# Designing a minibinder for Pseudomonas RNA 2',3'-cyclic phosphodiesterase

Target sequence: MNSPHLRLFFALPCPPQLAAQIATWRESLGIEGQPVMPADLHVTLAFLGQQPLDKLPLLERMAAGLQIARFHLQLDQLQQWHSGLLVLTPSQPPEALLHLQRELQRHLLAAGLPVDARPFRPHLTLLRRGHTSVVPAEPCFAWTAEEWGLLASEPRSVSSRYRLLQAWPLLRHSDS

Starting binder: MSLEEIFDEAVKDLKKVLGLDYEKRKKEFEKFVKDLRKGLEEEDKEKMKKALREFVDAPGDNEEIAEDAEYYLELLQ

Predicted starting complex, target first:
Amino acid sequence: MNSPHLRLFFALPCPPQLAAQIATWRESLGIEGQPVMPADLHVTLAFLGQQPLDKLPLLERMAAGLQIARFHLQLDQLQQWHSGLLVLTPSQPPEALLHLQRELQRHLLAAGLPVDARPFRPHLTLLRRGHTSVVPAEPCFAWTAEEWGLLASEPRSVSSRYRLLQAWPLLRHSDS
Amino acid sequence: MSLEEIFDEAVKDLKKVLGLDYEKRKKEFEKFVKDLRKGLEEEDKEKMKKALREFVDAPGDNEEIAEDAEYYLELLQ
């Protein structure tokens, strides 16, 4: 029997043009580590782990039902985490981002799926295995988030490790 | 959290994050647990942090592992 599972997570994809700018800037820092491919840059909303394929319709219906306003996300802090992740974070997370994540968590819990009870720490990972000293920088990468999506981790066989399975729009303010 | 609680939760959570990859990476995970337990038994936070970092740095796709491990590394500071 074929493997009936996918390794899934919900995320905000980084727009491709901004992802390229972030990657170029990251390389200018000269920090050793394993860079995240530009096509894989994202802000994770919820990690679901391995899920059977028959959960996809439930996840898609749940996500399609969320009505969350668009928001402006500004990644303006560079942080070196103890685990070796180098990340960009927002000093002022938008309320709509926090609302999206809370609603997503609430629906996942109601569906009997695992949820992380720890505080949400929005971030975009730049590279892994970075264990050098703190780098002084004042980044400013921003975009208007217009969609969010469900992604799967794929085996290493191409230049990207994540595949966008489906995306849902964030709503224009005038749509209310 | 006590060191024992950190040990118990980190082992449980990181095994869950590995998911189906656990069988492929069982040797690496068992070494991690052994090293983490030795740190716990010696009440040695630095050994526990080292075990976590070595597991995170193991070959493979470790982003979610590193994200999850950061919580425990912060508790051990």
């Amino acid at each position: 029997m074929n493997s009936p599972h996918l390794r899934l997570f919900f995320a905000l994809p980084c727009p491709p043009q901004l992802a390229a700018q972030i990657a170029t800037w990251r390389e200018s820092l000269g920090i050793e580590g394993q860079p995240v491919m530009p096509a894989d840059l994202h802000v994770t909303l919820a990690f679901l782990g391995q899920q059977p394929l028959d959960k996809l319709p439930l996840l898609e219906r749940m996500a399609a039902g969320l009505q969350i306003a668009r928001f402006h996300l500004q990644l303006d802090q560079l942080q070196q985490w103890h685990s070796g992740l180098l990340v960009l974070t927002p000093s002022q997370p938008p309320e709509a981002l926090l609302h999206l994540q809370r609603e997503l968590q609430r629906h996942l819990l109601a569906a009997g799926l695992p949820v992380d009870a720890r505080p949400f720490r929005p971030h975009l990972t730049l590279l892994r295995r970075g264990h050098t000293s703190v780098v002084p920088a004042e980044p400013c990468f921003a975009w208007t988030a217009e969609e969010w999506g469900l992604l799967a981790s794929e085996p290493r066989s191409v230049s990207s490790r994540y595949r966008l399975l489906q995306a849902w729009p964030l709503l224009r303010h005038s749509d209310s | 959290m006590s060191l024992e609680e950190i040990f118990d939760e980190a082992v449980k959570d990181l095994k869950k994050v590995l998911g189906l990859d656990y069988e492929k990476r069982k040797k690496e995970f068992e070494k991690f647990v052994k090293d983490l337990r030795k740190g716990l038994e010696e009440e040695d936070k630095e050994k526990m942090k080292k075990a976590l970092r070595e597991f995170v740095d193991a070959p493979g796709d470790n982003e979610e592992i590193a994200e999850d491990a950061e919580y425990y590394l912060e508790l051990l500071q």

All structures and binding effects here are computed predictions, not measurements.

## Binder helix 4 and the loop before it

Problem: In the binder's helix 4, Glu64 rests on target Phe47, while Glu70 lies against target Trp81 and His82 and hydrogen-bonds to His82 and Ser83. What happens when p.Glu64Lys and p.Glu70Lys reverse both charges?

Solution: The pair is expected to hurt badly. The variant has no reliable docked position, so its contacts cannot be read. Two lysines probably clash electrostatically with this arginine-rich site.

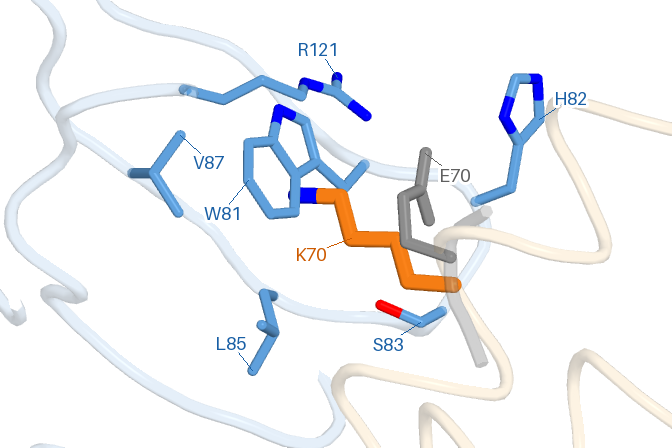
p.Glu70Lys, overlaid on the starting pose near target Trp81, His82 and Ser83, with the old side chain gray, the new one orange and target residues blue. The close-ups each come from a single predicted structure, whose polar contacts are dashed; the discussion ignores those that don't recur across predictions.

Problem: The binder's loop residue Ala58 makes a backbone hydrogen bond to target Arg129. What does the hydroxyl of p.Ala58Ser do?

Solution: The score is essentially unchanged, and the starting binder remains the working design. Ser58 only grazes Arg129, and binder Asp57 loses target His131. Gains elsewhere, including a salt bridge from binder Asp21 to target Arg7, may compensate.

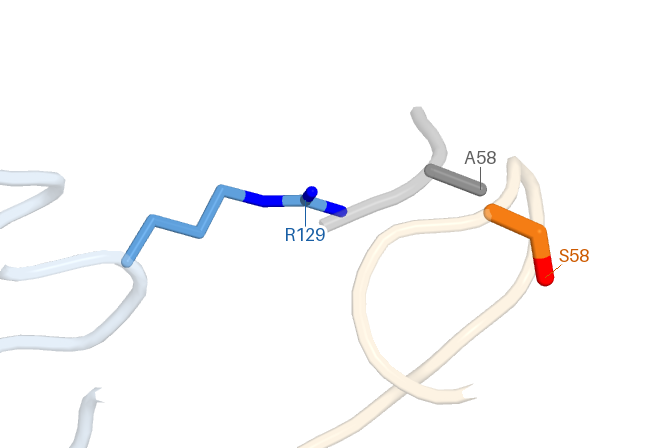
p.Ala58Ser beside target Arg129.

Problem: Binder Tyr71, in helix 4, leans on target Arg118. How does the larger ring of p.Tyr71Trp fare?

Solution: This variant is superior by the score and becomes the working design. Trp71 keeps Arg118 and also reaches target Pro119, probably because the broad indole covers more of that loop. Binder Glu64 also gains a salt bridge to target Arg7, and binder Tyr72 a hydrogen bond to Arg118.

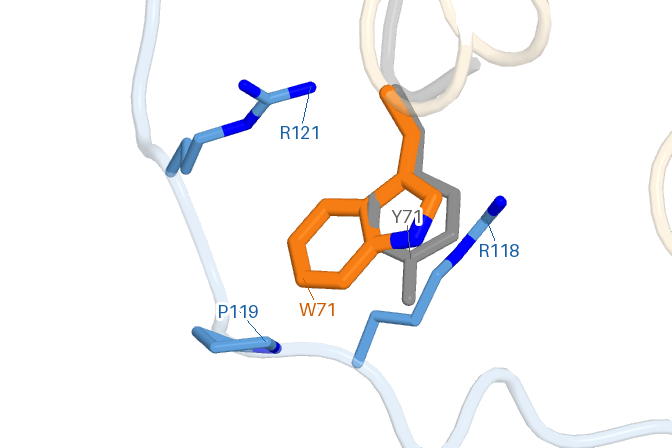
p.Tyr71Trp with target Arg118, Pro119 and Arg121.

## Across the binding face

Problem: Binder Asp21, in helix 2, hydrogen-bonds to target Gln50. Binder Asp57, in helix 3, bonds to target His131 and, through the backbone, Arg129. What follows from p.Asp21Ser with p.Asp57Glu?

Solution: The result is far inferior by the score. Ser21 has no stable partner, and Glu57 keeps only the backbone bond. The aspartates may offer the right charge and reach, though their contributions cannot be separated.

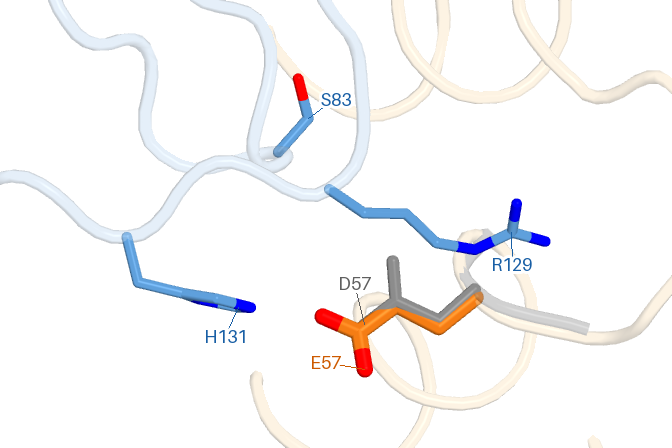
p.Asp57Glu near target Ser83, Arg129 and His131.

Problem: Binder Glu67 touches target Leu85 and hydrogen-bonds to His123, one helical turn from Glu70 on the target's Trp81–Ser83 patch. What if p.Glu67Asp and p.Glu70Asp shorten both?

Solution: Shortening them is expected to hurt greatly. Asp67 leaves Leu85 and His123 for salt bridges with target Arg118 and Arg121. Asp70 also pairs with Arg121, but keeps only the backbone hydrogen bonds to His82 and Ser83. The new charge pairs apparently cannot replace the fit of the longer side chains.

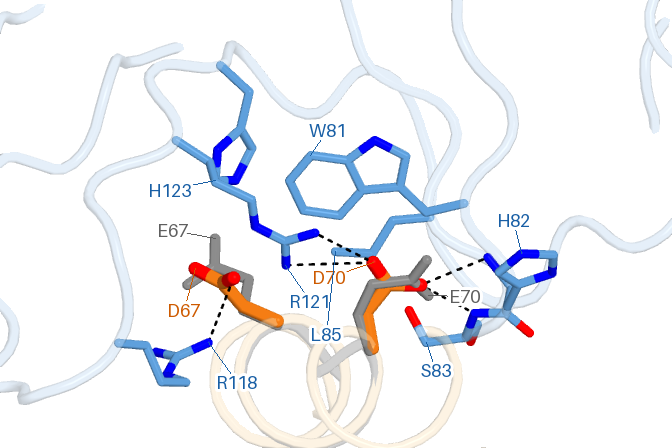
p.Glu67Asp and p.Glu70Asp among target Trp81, His82, Ser83, Leu85, Arg118, Arg121 and His123.

Problem: The binder's loop residue Leu20 contacts target His5 and Gln50, with a backbone bond to the latter. Binder Ala66, in helix 4, sits on target Leu85 and makes a backbone bond to Ser83. What do p.Leu20Met and p.Ala66Leu bring?

Solution: By the score, this variant is much inferior. Met20 loses the backbone bond. Leu66 adds contact with target Ser83 and Arg128, but binder Asp13 and Asp61 lose their salt bridges to target Arg118 and Arg128, respectively. Bulk at 66 may displace the helix, although Met20 could also be responsible.

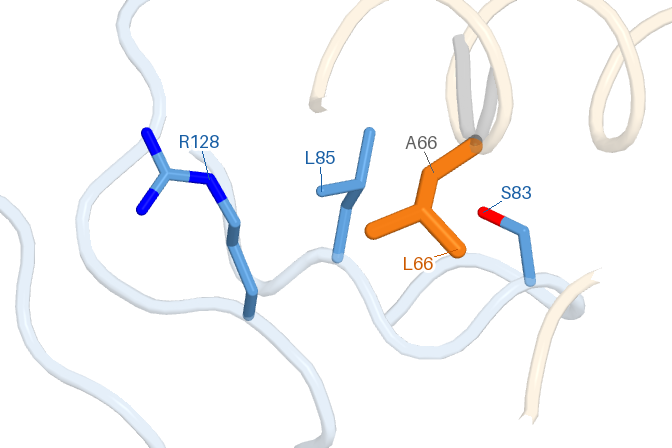
p.Ala66Leu with target Ser83, Leu85 and Arg128.

Problem: In binder helix 4, Tyr72 hydrogen-bonds to target Arg118, and Glu74 forms a salt bridge with target Arg121. What comes of moving the charge with p.Tyr72Glu and p.Glu74Gln?

Solution: The move is expected to hurt. Glu72 hardly reaches Arg118, and Gln74 only brushes target His82 and Arg121. An established charge pair seems to have been traded for an acid too distant to form one.

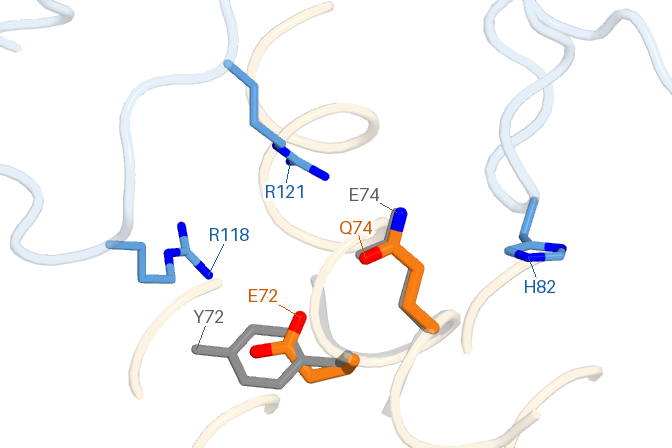
p.Tyr72Glu and p.Glu74Gln near target His82, Arg118 and Arg121.

Problem: Binder Arg53, in helix 3, just grazes target His82. Binder Glu63, in helix 4, hydrogen-bonds to target Thr125 and Tyr162 and lies against Arg128. How do p.Arg53Tyr and p.Glu63Tyr perform?

Solution: Together they are far inferior by the score. Tyr53 engages target His131, while Tyr63 keeps Thr125 and Arg128 and adds His42 but loses Tyr162. Removing the acid beside Arg128 is a plausible cause, though neither mutation is tested alone.

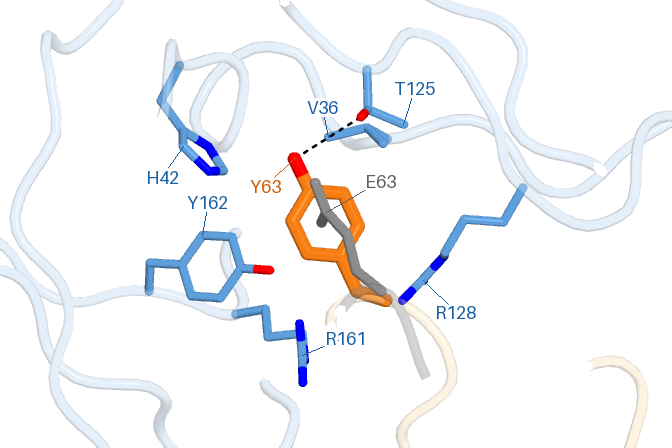
p.Glu63Tyr among target His42, Thr125, Arg128 and Tyr162.

## Facing target Phe47 and Arg118

Problem: Binder Glu64 touches target Phe47 and forms a salt bridge with Arg7. Binder Asp68 pairs with target Arg118 but lies near the like-charged Asp116. What happens with the amides of p.Glu64Gln and p.Asp68Asn?

Solution: The pair is expected to help, and it joins Trp71 in the working design. Gln64 stays on Phe47 and Asn68 rests on Arg118, both without salt bridges. Relief of the repulsion from Asp116 may outweigh those losses, as may the lower cost of burying a neutral group by Phe47.

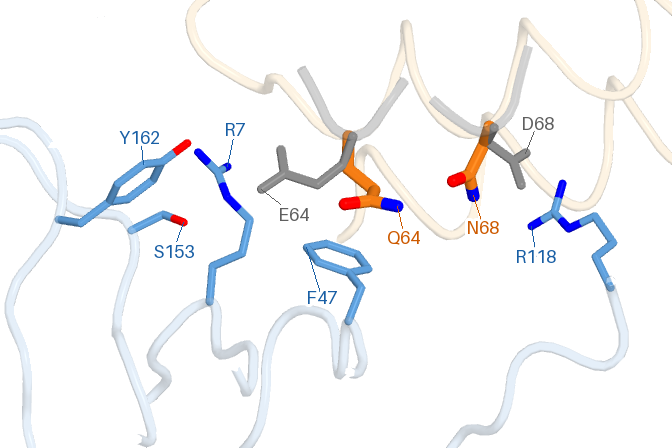
p.Glu64Gln and p.Asp68Asn with target Arg7, Phe47 and Arg118.

Problem: Binder Gln64 now lies against the ring of target Phe47. How does the hydrophobic p.Gln64Leu compare?

Solution: Leucine is expected to hurt substantially. It still touches Phe47, and binder Asn68 gains a hydrogen bond to target Arg118, but binder Glu63 loses its salt bridge to target Arg128. A branched, nonpolar side chain may sit poorly here and shift its neighbour.

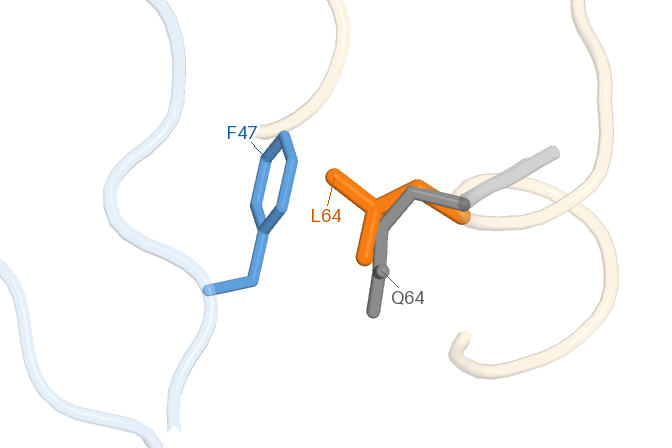
p.Gln64Leu against target Phe47.

Problem: Binder Asn68 and Trp71 both contact target Arg118, with Trp71 also covering Pro119. What is the effect of p.Asn68Glu plus p.Trp71Tyr?

Solution: This combination is inferior by the score. Glu68 forms a salt bridge with Arg118 but brings negative charge back beside target Asp116, and Tyr71 loses Pro119. The earlier single mutation at 71 suggests that the smaller ring explains at least part of the decline.

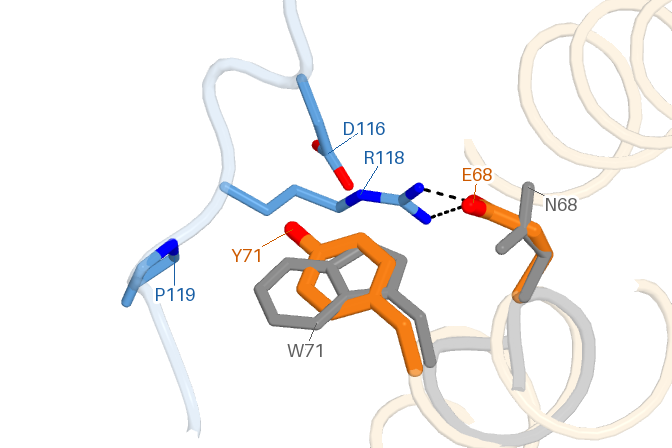
p.Asn68Glu and p.Trp71Tyr near target Asp116, Arg118 and Pro119.

## Binder helices 1 and 3

Problem: Binder Val56, in helix 3, makes only glancing contact with target Ser83 and Arg129. What does the longer p.Val56Gln do?

Solution: It is expected to hurt. Gln56 settles against Ser83, but hydrogen bonds vanish from binder Asp57 to target His131, Ala58 to target Arg129, and Leu20 to target Gln50. The added reach probably disturbs the binder's seating.

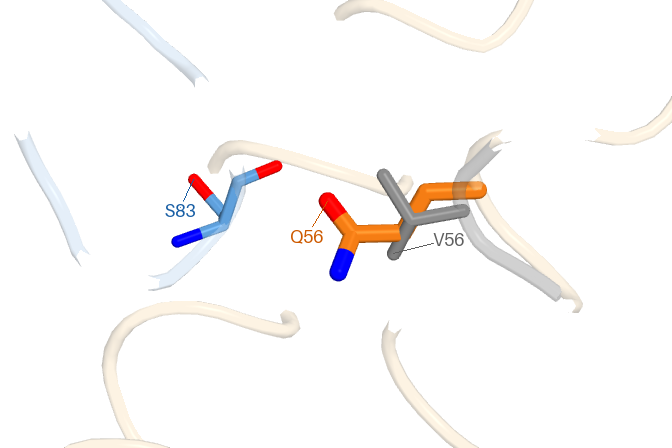
p.Val56Gln beside target Ser83.

Problem: Binder Asp13, in helix 1, forms a salt bridge with target Arg118. How does the uncharged p.Asp13Met fare?

Solution: The score marks it as inferior. Met13 lies along Arg118 without pairing with its charge, and binder Glu63 loses its salt bridge to target Arg128. New hydrogen bonds from binder Glu67 and Asn68 apparently do not make up the difference.

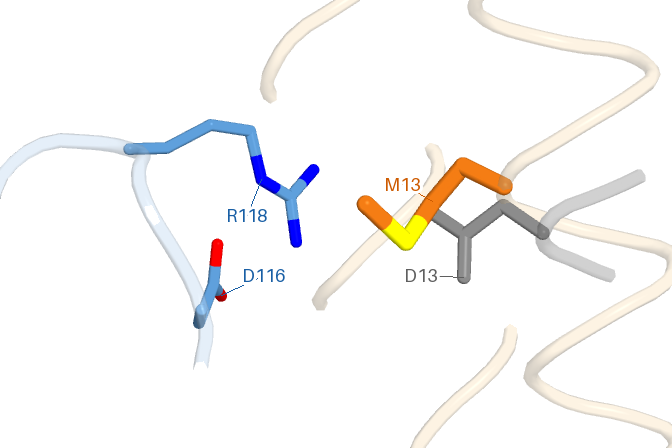
p.Asp13Met near target Asp116 and Arg118.

Problem: With binder Asp13 paired to target Arg118 and binder Arg53 skimming target His82, what do p.Asp13Trp and p.Arg53His change?

Solution: They are expected to hurt severely. Trp13 contacts target Asp116 instead of Arg118, while His53 remains marginal. Both replacements at 13 remove the salt bridge, suggesting that the acid matters, though His53 may add to the damage.

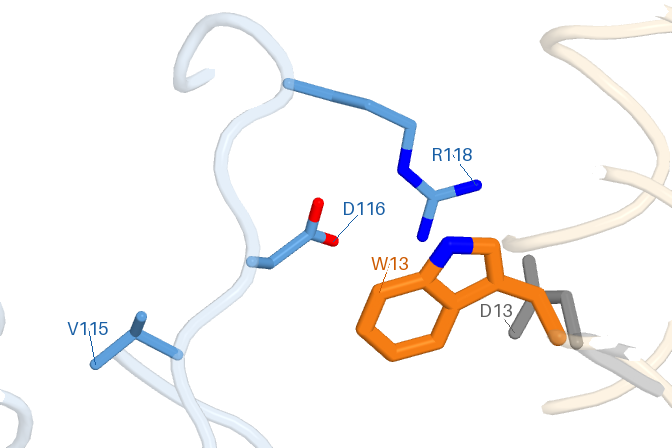
p.Asp13Trp with target Val115, Asp116 and Arg118.

## Along binder helix 4

Problem: Binder Asn62, in the loop before helix 4, touches target Arg7. Binder Glu67 rests on target Leu85 and hydrogen-bonds to His123. What results from p.Asn62Arg with p.Glu67Leu?

Solution: The pair is about level by the score and is not kept. Arg62 moves to target Arg128, and Leu67 nestles against target Trp81 and His123. Nonpolar contact may substitute for the hydrogen bond at 67, or the two mutations may offset each other.

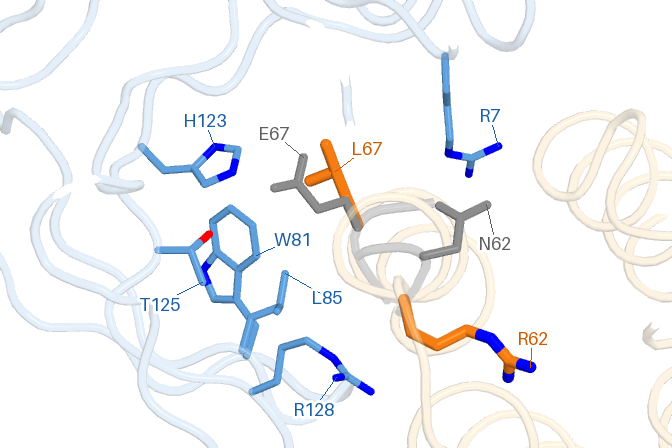
p.Asn62Arg and p.Glu67Leu among target Arg7, Trp81, His123 and Arg128.

Problem: Binder Tyr72 now has only a faint contact with target Arg118. What does p.Tyr72Arg do?

Solution: Arginine is expected to hurt. It finds no lasting partner, and binder Asp13 loses its salt bridge to Arg118. Since the variant containing Glu72 is also inferior, the tyrosine may support the local structure, though an added positive charge could also repel Arg118.

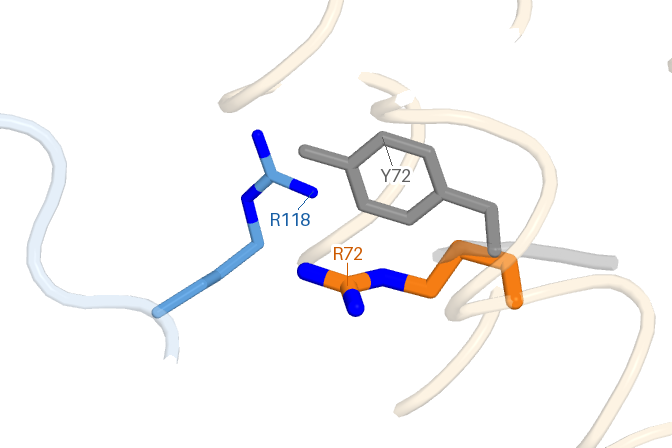
p.Tyr72Arg near target Arg118.

## What this target wants from a binder

The best design carries p.Glu64Gln, p.Asp68Asn and p.Tyr71Trp. It is far superior to the starting binder by the score, and its interface is predicted with confidence.

Final binder: MSLEEIFDEAVKDLKKVLGLDYEKRKKEFEKFVKDLRKGLEEEDKEKMKKALREFVDAPGDNEQIAENAEWYLELLQ

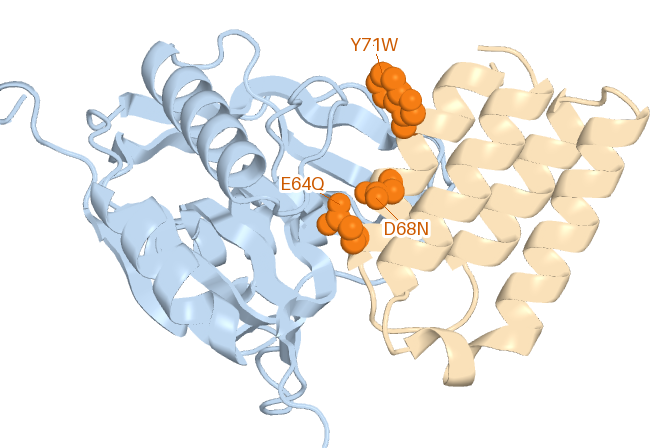
The final complex, with the target pale blue, the binder pale orange and the side chains that differ from the start as orange spheres.

The predictions favor an interface carried by binder helix 4, with acids facing the target's arginines: Glu63 at Arg128, Glu74 at Arg121 and, from outside that helix, Asp13 at Arg118 and Asp21 and Asp61 at Arg7. They also favor keeping the longer Glu70 on the target's Trp81–Ser83 patch and Glu67 at His123, although leucine at 67 is tolerated alongside Arg62.

Tryptophan is preferred at binder position 71, where it spans target Arg118 and Pro119. Neutral amides are favored as a pair at 64 and 68, by target Phe47 and Asp116. Compact Val56 and Ala66 appear to leave room for the hydrogen bonds from the binder's 57–60 stretch to target Arg129 and His131, while Leu20 holds target Gln50.

The predictions argue against lysines at 64 and 70 together, leucine at 64, nonpolar replacements for Asp13 and charged replacements for Tyr72. They also warn against judging a mutation by its new contacts alone, because several variants gain one locally while losing others across the interface.